# Designing a minibinder against a recombinase domain-containing protein

The binder covers a mixed surface on a recombinase domain-containing protein from Oscillospiraceae: helices bearing arginines, a loop near the N-terminus with a tyrosine, a strand with a phenylalanine, and an acidic loop.

Target sequence: MSNRYIPYGYKFEAGQPIPHPDESKIVQEIFAHYSAGDSLKVIAEDLTYRQVEYSPGKTSWDKARIKRILENSRYIGSDEYPALISKEQFVAANLKKEQTNTNEYLGHCGQQFGGM

The starting design is a 73-residue minibinder that meets this surface with two helices.

Starting sequence: SNLSADEKILIIEDISNPLSDIAIKAYKAEKRRLKAEGASEEDFERALRNFEATIETIHRISEALKNYVEANA

Predicted structure:
């Protein structure tokens, strides 16, 4: 079985998503470390160093993959997906991500665009 | 405008995951219908097989797209 047909952190059991025993813990770590102050880059570098697989044979985590996990609202739980994190953790992480993203944009760009 | 191979792979996942969500919802609805009708174990097994075939199809398409992206990276 190759990599991903449901979100990272879950596996199918008897036709329904359940927490993946290893991946669900990594999802919880990502949210916890981000809320504790780690940057997207630091989290990605840590998972890469630890050789955590996000797909079979693939361990090169980057900021974009961390960001997409943080943005995936399925992790708060629904009829289809069991919760891996609380709604409060999800909201807090995404408020911080938006603040950090704004700071990186302004620092990277070095100027404001005039409406375009 | 130029997307990296990794960015393209993430987009493919963004497309594949909602398809799996739809399949999961449809399968859960089918199970509820079968339960309400007092359906046989064979009917439940067929529903599961149909769901698994759907998920496998989504997987194969997603993997083919990802393999294409990686081969052309």
């Amino acid at each position: 079985m190759s990599n991903r047909y449901i979100p990272y952190g879950y596996k199918f059991e008897a036709g329904q998503p359940i927490p993946h025993p290893d991946e669900s813990k990594i999802v919880q770590e990502i949210f916890a470390h981000y809320s504790a102050g780690d940057s997207l880059k630091v989290i990605a570098e840590d998972l890469t160093y630890r050789q955590v697989e996000y797909s079979p044979g693939k361990t090169s985590w980057d900021k974009a993959r961390i960001k997409r996990i943080l943005e995936n609202s399925r992790y708060i739980g629904s009829d289809e997906y069991p919760a891996l994190i609380s709604k409060e953790q999800f909201v807090a992480a995404n408020l911080k991500k938006e603040q950090t993203n704004t700071n990186e944009y302004l620092g990277h760009c070095g100027q404001q665009f005039g409406g375009m | 405008s130029n997307l990296s191979a990794d960015e393209k792979i993430l987009i493919i996942e963004d497309i594949s995951n909602p398809l799996s969500d739809i399949a999961i919802k449809a399968y859960k609805a089918e199970k509820r219908r079968l339960k309400a009708e007092g359906a046989s174990e064979e009917d439940f097994e067929r529903a599961l097989r149909n769901f698994e075939a759907t998920i496998e199809t989504i997987h194969r398409i997603s993997e083919a797209l990802k393999n294409y992206v990686e081969a052309n990276a």

All structures here are computed, and every effect on binding is an estimate that no experiment has tested. Each mutant is built on the current lead, the best design so far, and its substitutions carry forward only if it becomes the new lead. Substituted residues always belong to the binder.

## Mutant 1: E63K and E70K

On helix 2, E63 rests against target S2, and E70 forms a salt bridge with target K58. With both changed to lysine, the predicted interface is worse than that of the starting design. No reliable binding pose emerges. Repulsion between the new K70 and target K58 is plausible, but either substitution could be responsible.

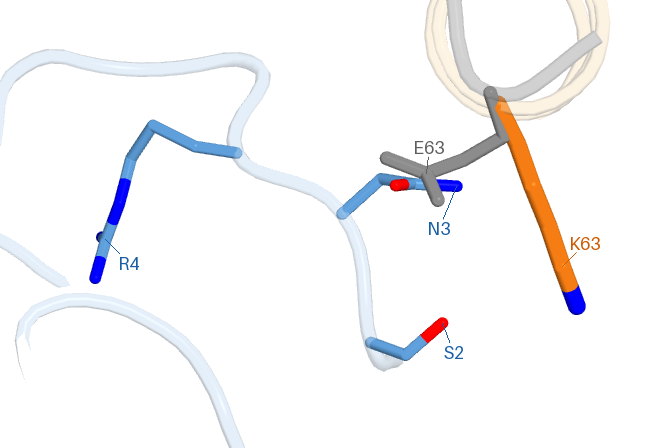
E63K beside target S2, N3 and R4, with the old side chain gray, the new one orange and target residues blue. The close-ups each come from a single predicted structure, whose polar contacts are dashed; the discussion ignores those that don't recur across predictions.

## Mutant 2: K28R and F51M

K28 on helix 1 hydrogen-bonds to the backbone of target D79, while F51 on helix 2 lies against target F12 and G15. The predicted effect of this pair is to weaken binding. The binder's placement becomes uncertain, so contacts cannot tell us why.

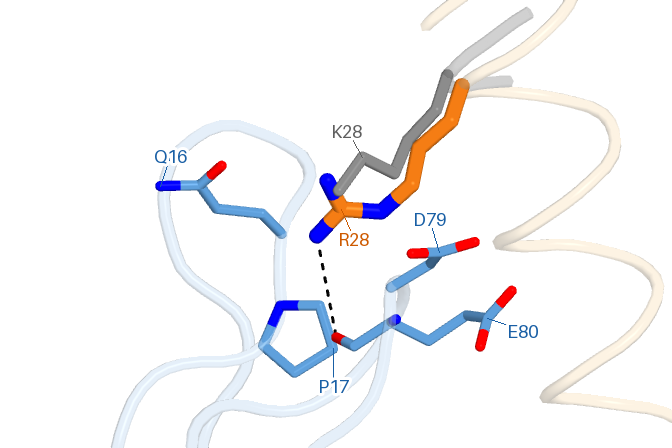
K28R with target Q16, P17, D79 and E80.

## Mutant 3: E13K

E13 on helix 1 makes a salt bridge with target R65. The E13K mutant is predicted to bind far worse. It finds no dependable pose, probably because reversing the charge turns attraction to the arginine into repulsion.

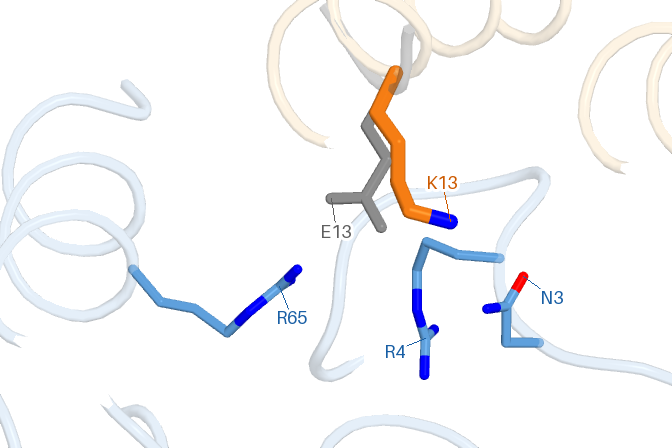
E13K laid onto the lead's pose, near target N3, R4 and R65.

## Mutant 4: D6R and I55R

D6 on helix 1 sits near the like charge of target D62, and I55 on helix 2 contacts target Y5 and F12. Carrying both arginines, the binder forms a modeled interaction far weaker than the current lead's. Its position is unresolved. Placing a long, charged side chain against two aromatic rings may outweigh any relief of repulsion at position 6.

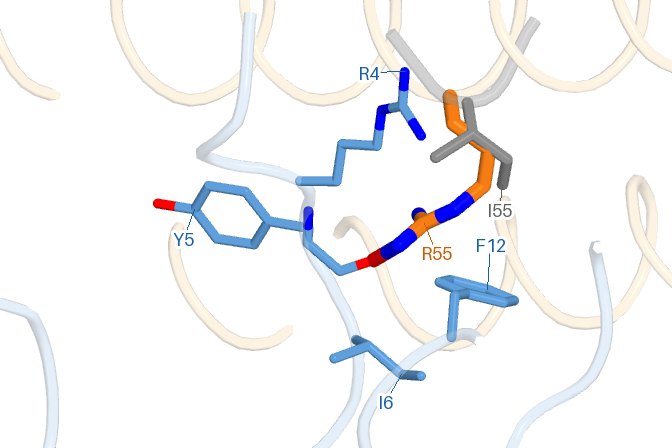
I55R with target R4, Y5, I6 and F12.

## Mutant 5: D21G

D21 on helix 1 forms a salt bridge with target R74, and both hydrogen-bonds to and leans on target Y81. The computed interface for D21G is far worse than the current lead's. No convincing complex forms. Glycine has no side chain to make these contacts and may also loosen the helix.

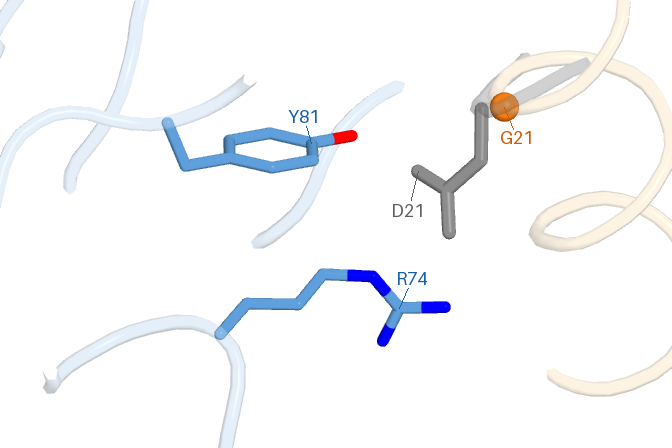
D21G laid onto the lead's pose, near target R74 and Y81.

## Mutant 6: K25E and S62N

K25 on helix 1 rests against target E80, whereas S62 on helix 2 has no lasting partner. Together, these substitutions are expected to weaken binding. The pose is uncertain. A glutamate facing target E80 may be repelled, although we cannot separate this from the effect of S62N.

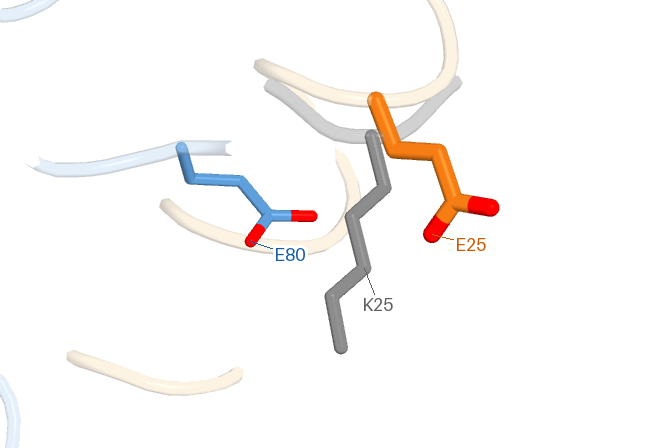
K25E beside target E80.

## Mutant 7: N17Q and H59N

N17 on helix 1 touches target P7, and H59 on helix 2 touches target Y5. This mutant is predicted to bind better and becomes the current lead.

Q17 now contacts target Y5 as well as P7 and hydrogen-bonds to target R74, while N59 stays against Y5. Binder D14 and S16 also gain packing against target R68 and Y5, respectively. Glutamine's extra methylene may supply useful reach, but neither substitution is tested alone.

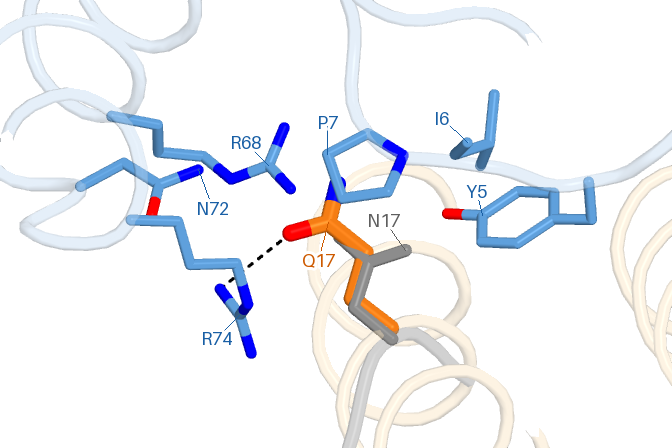
N17Q among target Y5, P7, R68 and R74.

## Mutant 8: D21G and I55M

In the current lead, D21 engages target R74 and Y81, and I55 lies against target R4, Y5 and F12. With both replaced, the binder forms a weaker predicted interaction. G21 only grazes target E80 and Y81, and M55 keeps target Y5 and F12 but loses R4. The missing salt bridge and hydrogen bond are a likely cost.

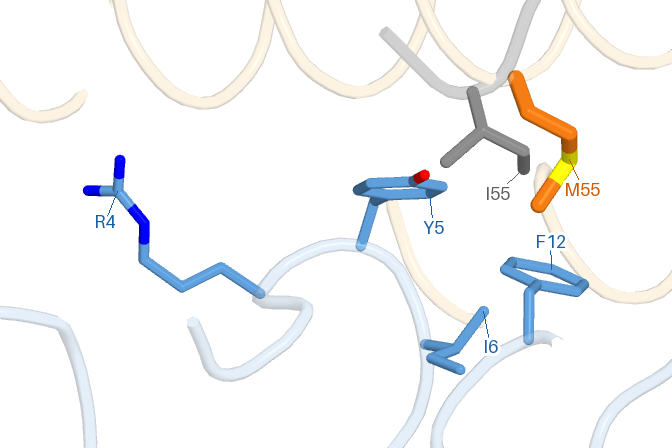
I55M with target R4, Y5, I6 and F12.

## Mutant 9: D14N and E70M

D14 on helix 1 sits against target R68 in a salt bridge, and E70 pairs with target K58. The modeled interface for this mutant is far worse than the current lead's. The binder cannot be placed reliably, perhaps because both substitutions remove a negative charge facing a positive one.

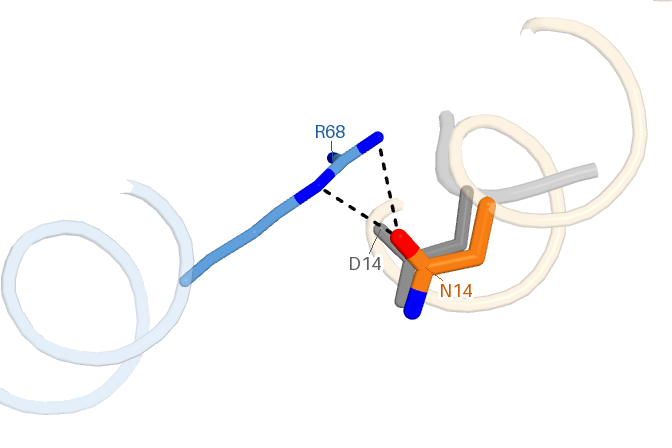
D14N beside target R68.

## Mutant 10: E13S and F51Y

Here E13 makes salt bridges with target R65 and R68 and a backbone hydrogen bond with target Y5, while F51 contacts target F12 and G15. The pair is predicted to weaken binding greatly. No trustworthy pose results. Short, neutral serine cannot replace the salt bridges, though tyrosine's added hydroxyl may also matter.

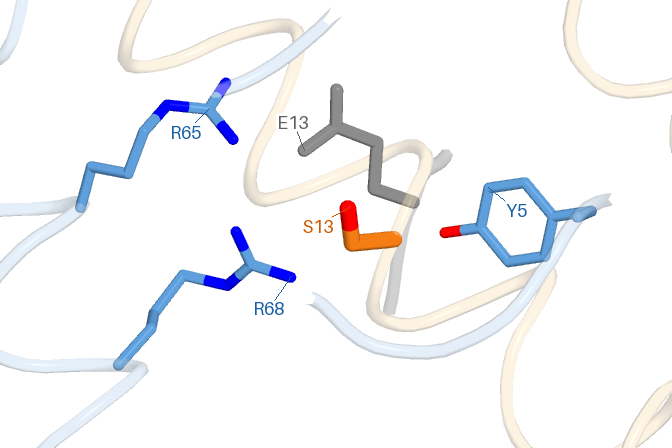
E13S laid onto the lead's pose, near target Y5, R65 and R68.

## Mutant 11: D21G

D21, the partner of target R74 and Y81, is now replaced alone in the lead from mutant 7. This mutant is expected to bind far worse. Its pose is unresolved. The comparison with mutant 8 suggests that I55M softens the loss, though the contacts do not show how.

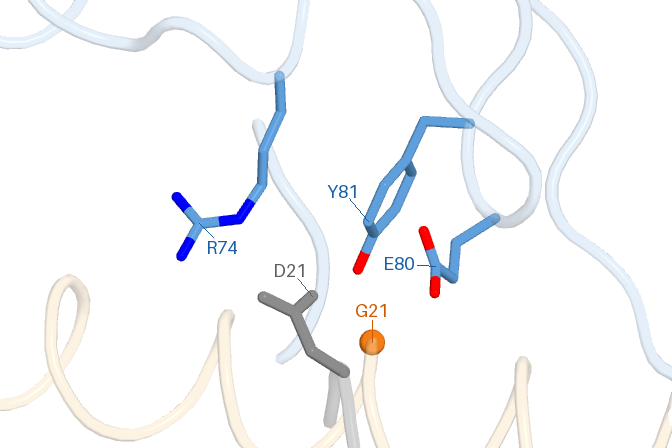
D21G with target R74, E80 and Y81.

## Mutant 12: S62E

S62 on helix 2 makes no consistent contact with the target. Carrying S62E, the binder forms a far stronger predicted interaction, and this mutant becomes the current lead.

E62 lies against target R4 and hydrogen-bonds to the backbone of target Y5. As the only substitution, it earns the credit. Glutamate probably spans a gap that serine cannot, and its charge suits the nearby arginine. The asparagine in mutant 6 is shorter and neutral, although K25E clouds that comparison.

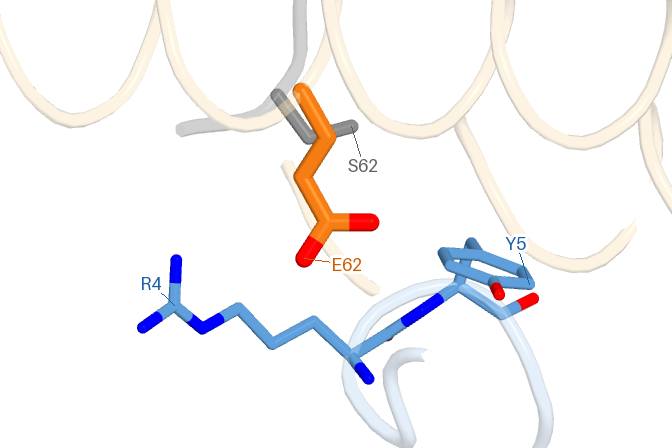
S62E beside target R4 and Y5.

## Mutant 13: D21G

With E62 in place, D21 still pairs with target R74 and Y81. The computed interface for D21G is far worse than the current lead's. The binder has no well-defined position, suggesting that the new contacts on helix 2 cannot stand in for this anchor on helix 1.

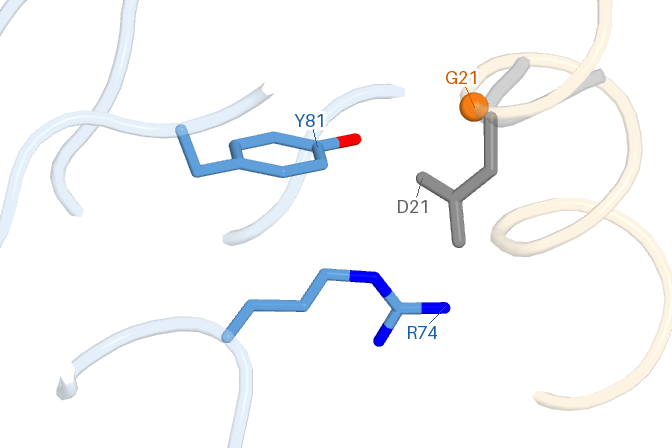
D21G overlaid on the lead's pose, beside target R74 and Y81.

## Mutant 14: E13Q and I58F

E13 forms a salt bridge with target R65, and I58 on helix 2 just brushes target Y5. The expected effect of these substitutions is much weaker binding. Q13 touches target R4 but makes no salt bridge, F58 finds no stable partner, and binder I24 loses contact with target Y81. Glutamine keeps glutamate's size, so charge may be what counts, although I58F could share the blame.

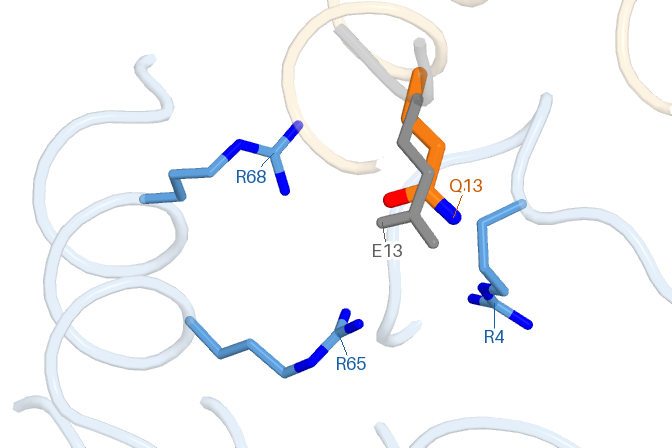
E13Q with target R4, R65 and R68.

## Mutant 15: E70D

In the current lead, E70 only grazes target K58. The E70D mutant is predicted to bind about as well and is not carried forward. The shorter D70 has no persistent contact, and there is probably little left to lose here.

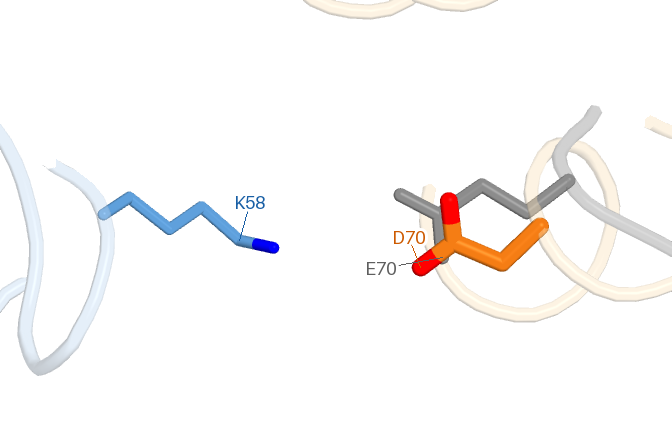
E70D near target K58.

## Mutant 16: K28R and L48M

K28 hydrogen-bonds to the backbone of target D79, and L48 on helix 2 lightly touches target A14 and G15. With both substitutions, the modeled interaction is far weaker than the current lead's.

R28 keeps the backbone bond, adds a hydrogen bond to target Q16 and contacts target E80. However, M48 makes no regular contact, and binder E62 loses its hold on target R4 and Y5. Local gains may thus come with a costly shift elsewhere.

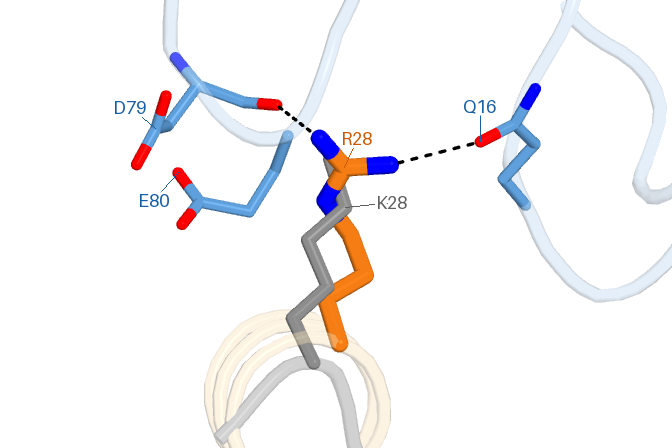
K28R with target Q16, D79 and E80.

## Mutant 17: P18K and F51V

P18 on helix 1 scarcely reaches target R74, and F51 rests on target F12 and G15. The predicted interface for this pair is better than the current lead's, so both substitutions are kept.

K18 likewise only brushes target R74, and V51 retains only target F12. Binder K28 gains a hydrogen bond to target Q16, while binder I24 loses contact with target Y81. These changes do not clearly explain the gain. Removing proline may regularize the helix, or the smaller valine may let the binder settle differently.

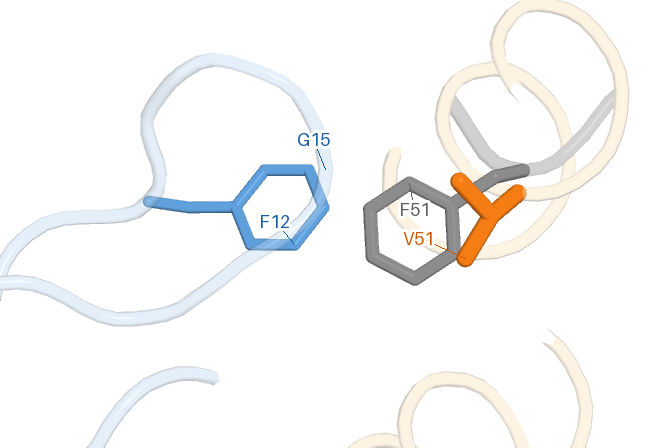
F51V beside target F12 and G15.

## The resulting design

Mutant 17 is the best design overall. It carries N17Q, P18K, F51V, H59N and S62E, has a confidently modeled interface, and is predicted to bind far better than the starting design.

Final sequence: SNLSADEKILIIEDISQKLSDIAIKAYKAEKRRLKAEGASEEDFERALRNVEATIETINRIEEALKNYVEANA

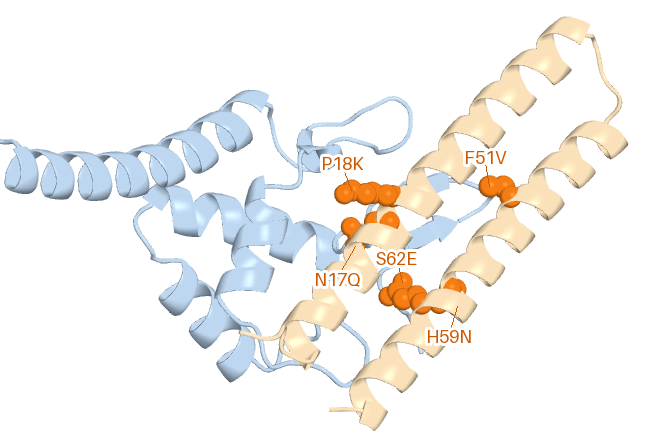
The final complex, with the target pale blue, the binder pale orange and side chains that differ from the start as orange spheres.

## What this target wants from a binder

The predictions favor acidic side chains facing the target's arginines. The clearest cases are binder D21 against target R74 and Y81, binder E13 against target R65, and binder E62 against target R4 and the adjoining backbone. Evidence for binder D14 is less direct.

They also favor a nonpolar patch, with binder I24, V51 and I55 around target F12, and I55 reaching target Y5. Neutral amides at binder positions 17 and 59 suit the target's N-terminal loop, but they are supported only as a pair, as are binder K18 and V51. Binder position 70 accepts either acid once E62 is present.

The models argue against glycine at binder position 21 and a positive charge at 13. Paired substitutions add more tentative warnings against neutral residues at 13 and 14, an acid at 25, and arginine at 28 or 55.